Tuning an antibody against a Treponema Hpt domain

The starting design is an antibody Fv that sits against a largely helical surface of an Hpt domain-containing protein from Treponema sp.

Target: MTISDAIQKLMPKPEETLERFSGNQEFLEMFVRKFPEDETIPAVREACQGDDWQKILAAVHTLKGTSGNFGFEALFNACSTVVTAIRAQDYDGARANIPNVLSELDTVCNILAQVE

Starting design: VH: DVQLQESGPSLVKPSQTLSLTCSVTGDFDGNPMWSWIRKFPGNRLEYMGFVFSPTFKFYNPSLKSRISITRDTSKNQYYLDLNSVTTEDTATYYCANFQLTYWGQGTLVTVSA VL: DIVLTQSPATLSVTPGNSVSLSCRASQSVSNRLHWYQQKSHESPRLLIKYATTSVSGIPSRFSGSGSGTDFTLSINSVETEDFGMYFCQQHFILFLTFGGGTKLEIK

The two are predicted to dock like this:
């Protein structure tokens, strides 16, 4: 698929996302292509396998920020749920929602892997 | 509203590392990309670069060997390290978002023996 | 690098008069040219984005025009609070650059 098709699938509000990249479509496309290569991704997967909640918080909060900049709303919301739960010391709630973070992350990465 | 505040030493000796912190408060969406800019005596502005993540960064080519921009998203703090400074690095240093719509107040750093 | 050349370097004006400030780019930057005001001991403030778009909260006496390589910031009926430095800035490429500035001062 084209990068434009992927952006359309992943970004419900593409005009708002574009503004975060100074209205420059070439910036947006360049950075979105690099997202699957971001070291944040393996850091989240590794941290979420363990019980170190400060490590999980740091990794998922970083992914929340990256997903927010790109307007990946489903991934952003999944990350936000886990971050909020950890900050409230609701570790059972955080653990219950980590699969949603990993699933939404896989969805974004799989779509971007299909980009020519 | 977003508010940015630069902090760090006002005087640095030549050959040392200049280290500054940008503290960000207020209502912002996600984890915005933050930049450093400096203004030299004589009113010339120079973009230094930004870092969003380990794979999303840009450094001004003239600074690339000396500059590091890092972050602690849990503290909403962003850091500038500029190695091997000379008197030519004397400037007012600003942090700002990627679009340059929010700026800190700036901090004057003097490089002098 | 994209070089932005601002002229004049200094512009003296009596309050109430109108002025125009010029910014020329060494290559086309499309509409990705922005204007900033910086008063003494203050941070830069965005006035005009994308060459012509007024920023919320900026007085209507400020307007921008141009595209490509030649850009103008116009200030109709200059007020005493308008004195200071004015910079153009391009973000057409990741290595964003600023013009050298125009100092607007009281005549």
């Amino acid at each position: 698929m084209t990068i434009s098709d992927a952006i359309q699938k992943l970004m419900p509000k593409p005009e708002e996302t574009l503004e975060r990249f100074s209205g420059n479509q070439e910036f947006l496309e360049m950075f979105v292509r690099k997202f699957p290569e971001d070291e944040t991704i393996p850091a989240v997967r590794e941290a979420c396998q363990g019980d170190d909640w400060q490590k999980i918080l740091a990794a998922v909060h970083t992914l929340k920020g990256t997903s927010g900049n790109f307007g990946f709303e489903a991934l952003f919301n999944a990350c936000s749920t886990v971050v909020t739960a950890i900050r409230a010391q609701d570790y059972d709630g955080a653990r219950a929602n980590i699969p949603n973070v990993l699933s939404e992350l896989d969805t974004v990465c799989n779509i971007l892997a299909q980009v020519e | 509203d977003v508010q940015l505040q630069e902090s760090g030493p006002s005087l640095v000796k030549p050959s040392q590392t200049l280290s500054l912190t940008c503290s960000v408060t207020g209502d912002f969406d996600g984890n915005p990309m933050w930049s450093w800019i400096r203004k030299f005596p004589g009113n010339r502005l120079e973009y230094m670069g930004f870092v969003f993540s380990p794979t999303f960064k840009f450094y001004n080519p003239s600074l690339k060997s000396r500059i590091s921009i890092t972050r602690d998203t849990s503290k909403n703090q962003y850091y500038l390290d500029l190695n091997s400074v000379t008197t030519e690095d004397t400037a007012t240093y600003y942090c700002a978002n990627f679009q340059l719509t929010y700026w800190g107040q700036g901090t004057l750093v003097t490089v002098s023996a | 690098d994209i070089v932005l050349t601002q002229s004049p370097a200094t512009l003296s004006v009596t309050p109430g008069n109108s002025v125009s400030l010029s910014c020329r780019a060494s290559q086309s930057v499309s509409n990705r040219l922005h204007w900033y005001q910086q008063k003494s001991h203050e941070s830069p403030r965005l006035l005009i984005k994308y060459a012509t778009t007024s920023v919320s909260g900026i007085p209507s006496r400020f307007s921008g025009s141009g595209s490509g390589t030649d850009f103008t910031l116009s200030i109709n009926s200059v007020e005493t609070e308008d004195f200071g430095m004015y910079f153009c800035q391009q973000h057409f490429i990741l290595f964003l650059t600023f013009g050298g500035g125009t100092k607007l001062e009281i005549k």

Nothing here is measured in a lab: both structures and outcomes are computed predictions. Numbering runs sequentially along each chain. Antibody residues are marked heavy or light, and unmarked residues are the target's.

Heavy Met33, Phe50, Phe56 and Phe98, with light Leu94, cover a hydrophobic patch formed by the target's Phe21, Phe27, Met30 and Phe31. Light Arg32, Lys49, Tyr50, His91 and Phe92 make polar contacts along the target from Glu19 to Asn24. Each mutant is built on the best design so far, called the reference.

1. Q: Where does changing heavy aspartate 29 to tyrosine and heavy glycine 30 to methionine leave predicted binding? A: Level with the reference. Heavy Tyr29 rests on Phe76, which the aspartate only brushes, while heavy position 30 trades a faint touch on Gly65 for one on Arg20. Neither substitution is kept.

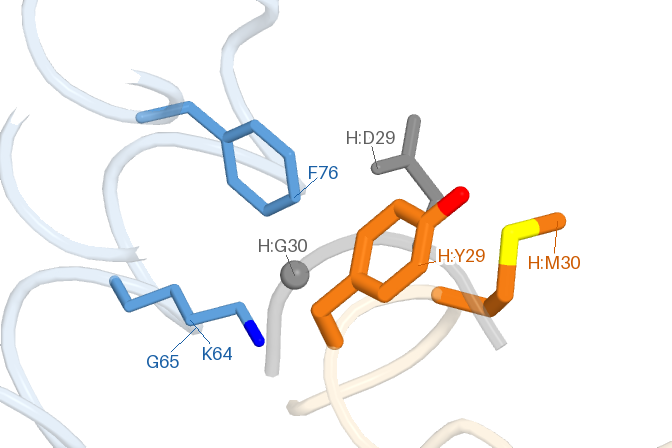
Heavy aspartate 29 to tyrosine and glycine 30 to methionine near Lys64, Gly65 and Phe76, with old side chains overlaid in gray, new ones orange and target residues blue. The close-ups each come from a single predicted structure, whose polar contacts are dashed; the text counts only contacts that most of the models share.

2. Q: Is the mutant with heavy phenylalanine 50 to arginine and heavy phenylalanine 52 to valine predicted to bind worse? A: Yes. Heavy position 50 leaves Phe31 and only grazes Ser22, while heavy position 52 moves from Thr66 to Phe21 and Phe31. A charge probably suits this patch poorly, though either substitution could be responsible.

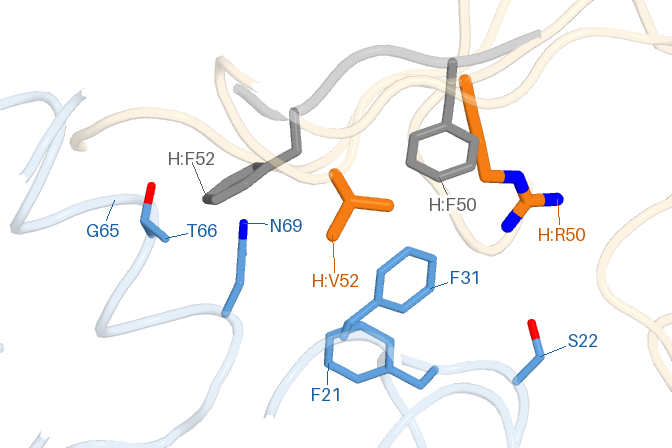
Heavy phenylalanine 50 to arginine and phenylalanine 52 to valine, with Phe21, Ser22, Phe31 and Thr66.

3. Q: True or false: heavy glycine 30 to leucine weakens predicted binding. A: False; it is roughly equal. In CDR-H1, the glycine hardly reaches Gly65, whereas leucine lies against Gly68 and Phe76. The added contact brings no clear gain, so the reference stays.

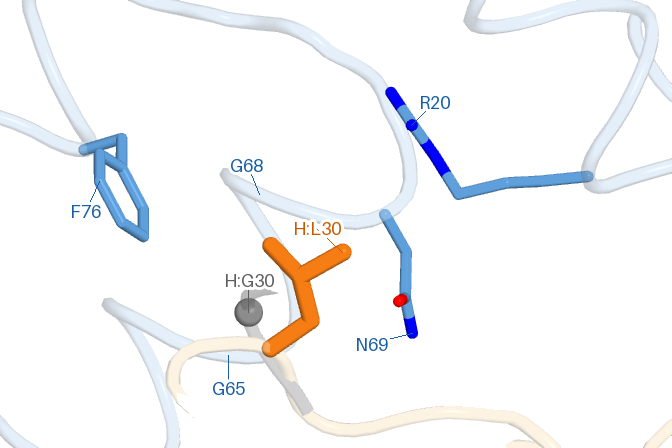
Heavy glycine 30 to leucine, with Gly65, Gly68 and Phe76.

4. Q: Where does heavy phenylalanine 50 to isoleucine stand in predicted binding? A: Behind the reference. This CDR-H2 position loses Phe31, and light Tyr50 loses Glu19. Hydrophobicity alone seems insufficient without the ring's reach and flat face.

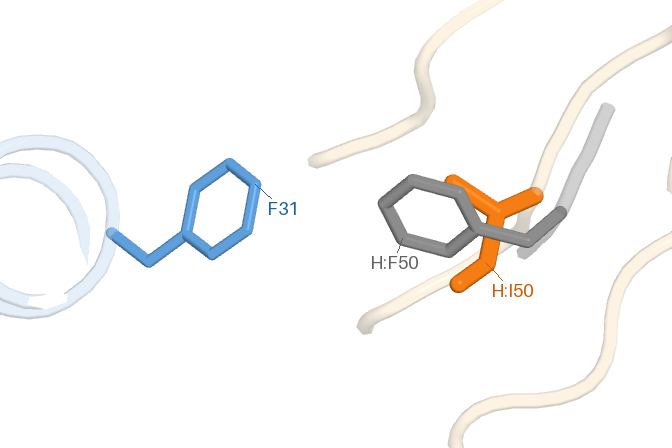
Heavy phenylalanine 50 to isoleucine, with Phe31.

5. Q: Is predicted binding worse with heavy phenylalanine 50 to isoleucine plus heavy serine 53 to threonine? A: Yes. The threonine packs against and hydrogen-bonds to Asp38, which the serine only skims. That apparently cannot make up for heavy position 50 again losing Phe31.

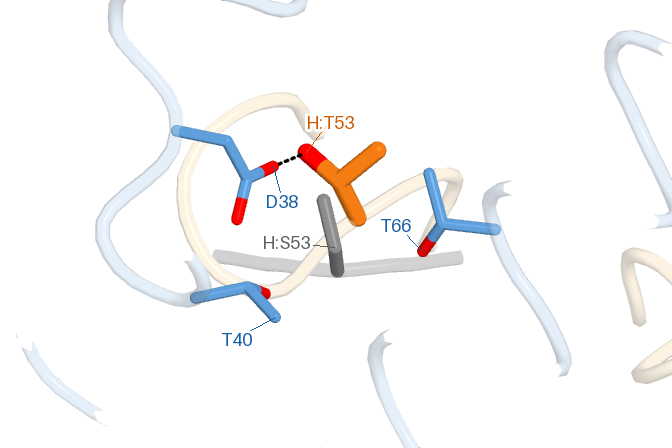
Heavy serine 53 to threonine, with Asp38, Thr40 and Thr66.

6. Q: True or false: heavy glycine 30 to histidine loosens modelled binding. A: False; it is about the same. The faint Gly65 contact goes, and histidine finds no lasting partner. The glycine stays.

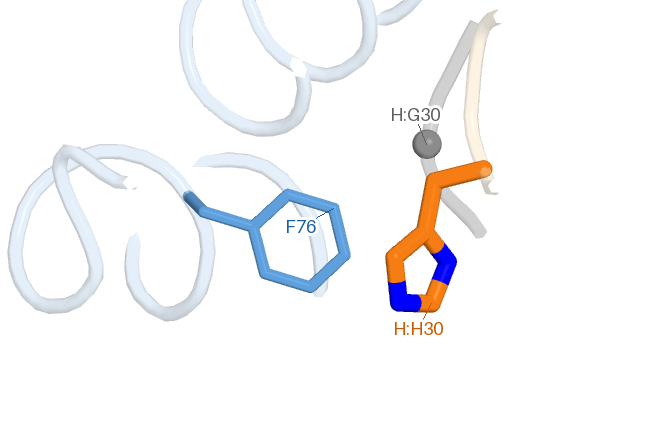
Heavy glycine 30 to histidine, with Phe76.

7. Q: Where do heavy glycine 30 to glutamine and heavy phenylalanine 56 to leucine put predicted binding? A: Level with the reference, which stays. The glutamine reaches Gly68, and the leucine keeps Lys34 but gives up Phe31. Either this ring is dispensable or the substitutions offset each other.

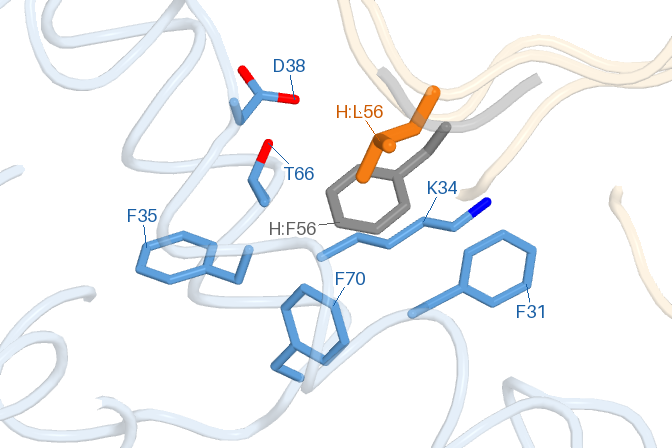
Heavy phenylalanine 56 to leucine, with Phe31 and Lys34.

8. Q: Is the mutant with heavy proline 54 to alanine and heavy phenylalanine 98 to proline expected to bind worse? A: Yes. The alanine turns a slight touch on Glu39 into a backbone hydrogen bond, but heavy position 98 loses Phe21 and Phe27. Removing that CDR-H3 ring is the likelier cause, though it is not isolated.

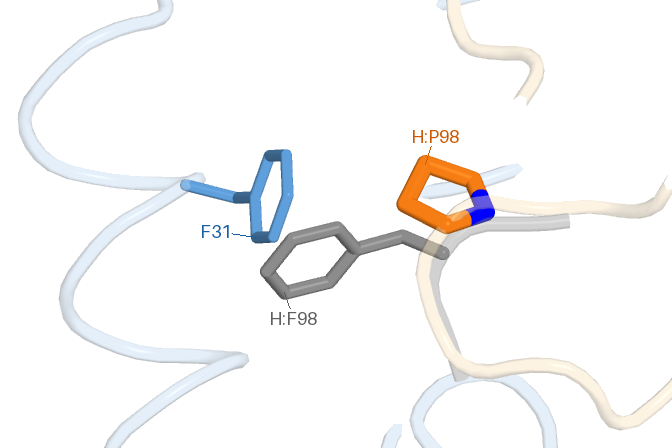
Heavy phenylalanine 98 to proline, with Phe31.

9. Q: True or false: heavy glutamine 99 to serine weakens predicted binding. A: False; it is tighter, and this mutant becomes the reference. The smaller residue sits against Ser22 instead of Arg20. Elsewhere, heavy Asp29 gains salt bridges to Lys64 and Arg87 and heavy Pro32 meets Thr66, while heavy Asn31 loses its bond to Asn69. The benefit may therefore be partly indirect.

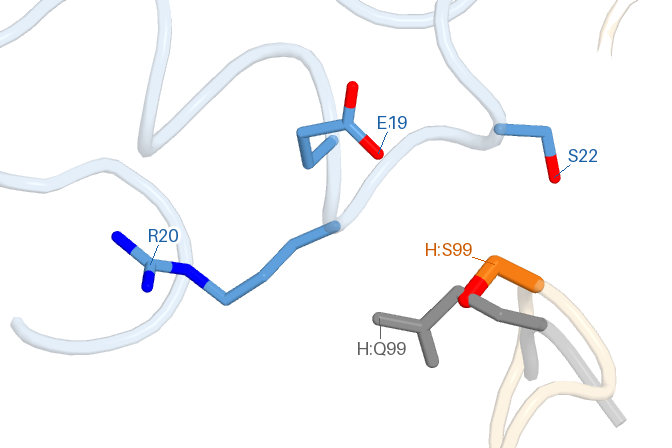
Heavy glutamine 99 to serine, with Glu19, Arg20 and Ser22.

10. Q: Where does heavy aspartate 29 to serine stand in predicted binding? A: Behind the reference. The aspartate hydrogen-bonds to His61 and pairs with Lys64 and Arg87, while serine merely brushes Phe76. In this pose, a negative charge seems to suit those basic neighbours.

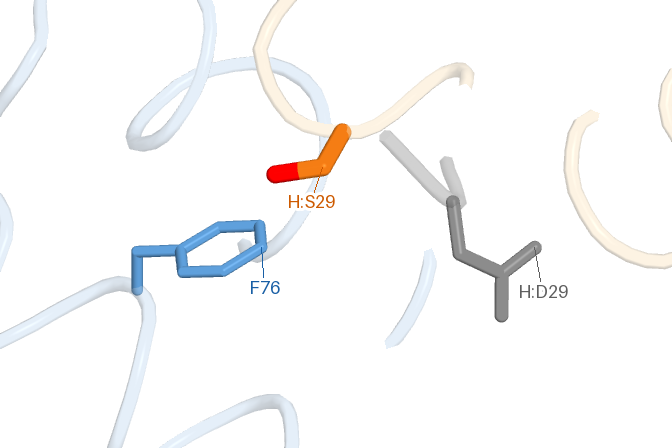
Heavy aspartate 29 to serine, with Phe76.

11. Q: Is predicted binding worse with heavy phenylalanine 50 to valine and heavy serine 53 to glycine? A: Yes, far worse. The valine loses Phe31, the glycine loses slight contacts with Asp38 and Glu39, and the antibody shifts on the target. A more flexible loop may compound the missing ring.

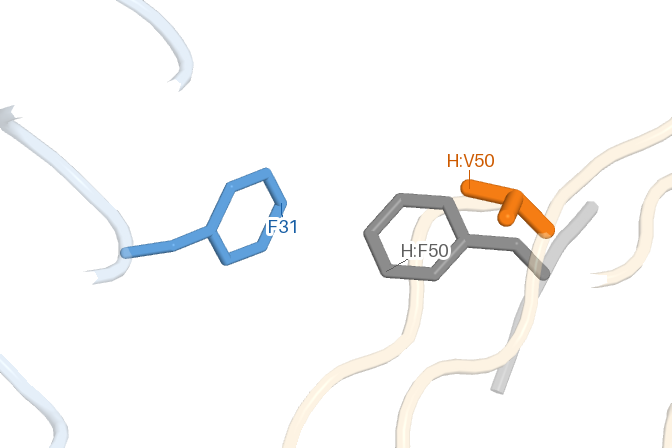
Heavy phenylalanine 50 to valine, with Phe31.

12. Q: True or false: heavy proline 32 to aspartate with heavy serine 99 to glutamine weakens modelled binding. A: True. The aspartate keeps Gly65 but trades Thr66 for a backbone hydrogen bond to Asn69. Heavy position 99 returns from Ser22 to Arg20, and heavy Asp29 loses its salt bridges. Undoing the earlier gain could explain this, but both substitutions may contribute.

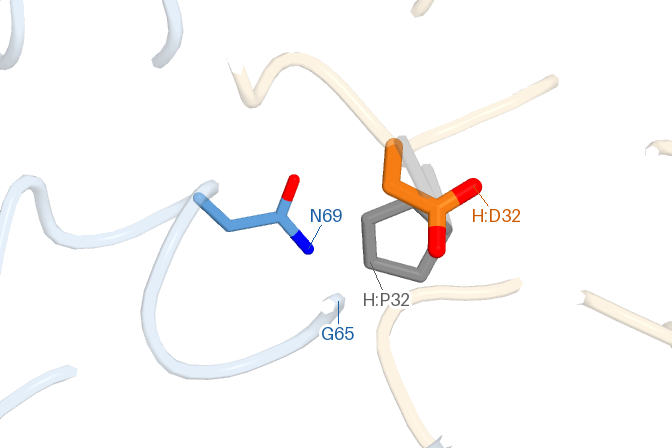
Heavy proline 32 to aspartate, with Gly65 and Asn69.

13. Q: Where do heavy glycine 30 to arginine and light arginine 32 to leucine put predicted binding? A: Ahead of the reference, and both are carried forward. Where glycine only skims the surface, heavy Arg30 lies along Gly68, Phe76 and the like-charged Arg20, hydrogen-bonds to the Gly68 backbone and forms a salt bridge with Glu73. Light Leu32 keeps contact with Asn24 but gives up a salt bridge to Glu26. The new arginine's contacts suggest a reason, though neither substitution is tested alone.

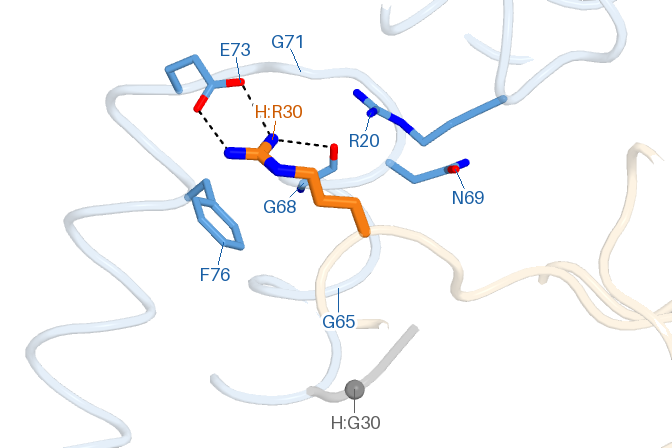
Heavy glycine 30 to arginine, with Arg20, Gly68, Glu73 and Phe76.

14. Q: Is the mutant with heavy arginine 30 to aspartate and light histidine 91 to methionine predicted to bind worse? A: Yes, by a wide margin. The short, acidic aspartate loses the arginine's whole network and just grazes His61. Light Met91 still contacts Ser22 and Asn24, but loses the Ser22 hydrogen bond and the packing against Phe27. Both sites plausibly matter.

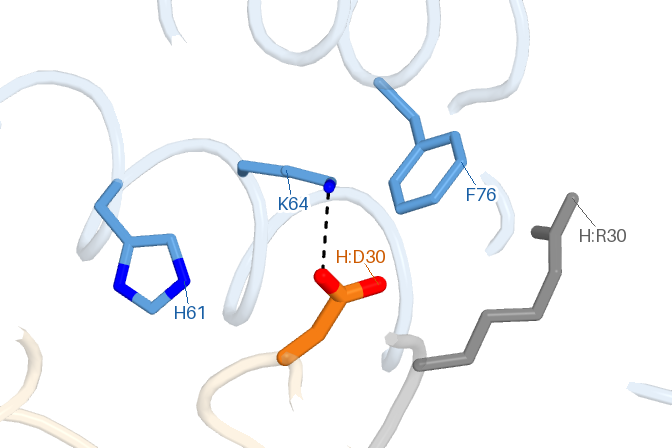
Heavy arginine 30 to aspartate, with His61, Lys64 and Phe76.

15. Q: True or false: heavy phenylalanine 98 to tryptophan weakens predicted binding. A: True. Either ring touches Phe21, Phe27 and Phe31, so the contacts do not explain the loss.

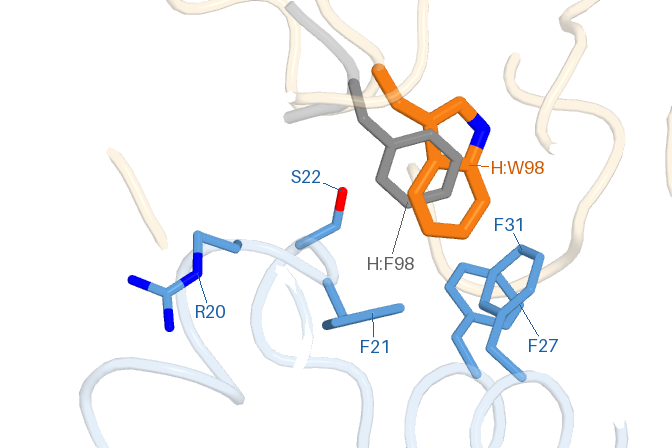
Heavy phenylalanine 98 to tryptophan, with Phe21, Phe27 and Phe31.

16. Q: Where does light phenylalanine 92 to asparagine stand in predicted binding? A: Level with the reference, which stays. Both residues make a backbone hydrogen bond from CDR-L3 to Asn24, which probably depends little on the side chain.

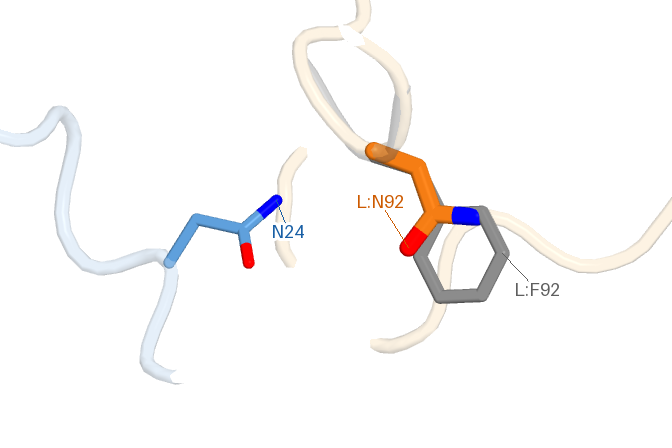
Light phenylalanine 92 to asparagine, with Asn24.

The best design combines heavy glutamine 99 to serine, heavy glycine 30 to arginine and light arginine 32 to leucine. It is predicted to bind far better than the start, with a confidently modelled interface.

Final design: VH: DVQLQESGPSLVKPSQTLSLTCSVTGDFDRNPMWSWIRKFPGNRLEYMGFVFSPTFKFYNPSLKSRISITRDTSKNQYYLDLNSVTTEDTATYYCANFSLTYWGQGTLVTVSA VL: DIVLTQSPATLSVTPGNSVSLSCRASQSVSNLLHWYQQKSHESPRLLIKYATTSVSGIPSRFSGSGSGTDFTLSINSVETEDFGMYFCQQHFILFLTFGGGTKLEIK

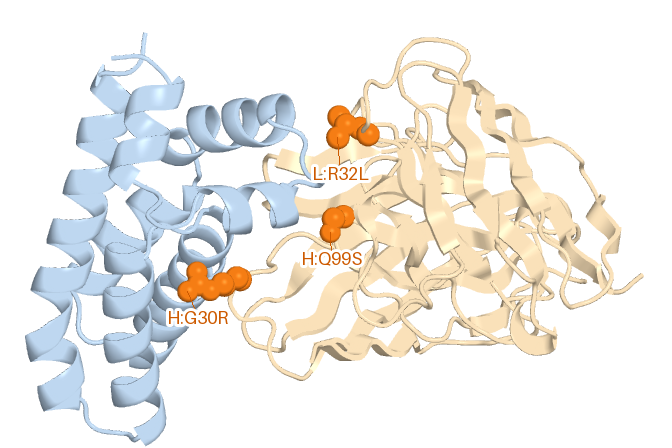
The final complex, with the target pale blue, the antibody pale orange and the substituted side chains as orange spheres.

Against this target, the predictions favor phenylalanine at heavy 50 and 98 to cover Phe21, Phe27 and Phe31, supported by heavy Met33 and light Leu94. Around that core they favor a small serine at heavy 99, an acidic heavy 29 facing Lys64, and a long, basic heavy 30 reaching Glu73, the last tested only alongside light Leu32. Light Lys49, Tyr50 and His91 supply the polar contacts from Glu19 to Asn24, while light 92 and perhaps heavy 56 tolerate change. The predictions argue against removing the ring at heavy 50, putting proline or tryptophan at heavy 98, or stripping the salt bridges from heavy 29 and 30 once they have formed.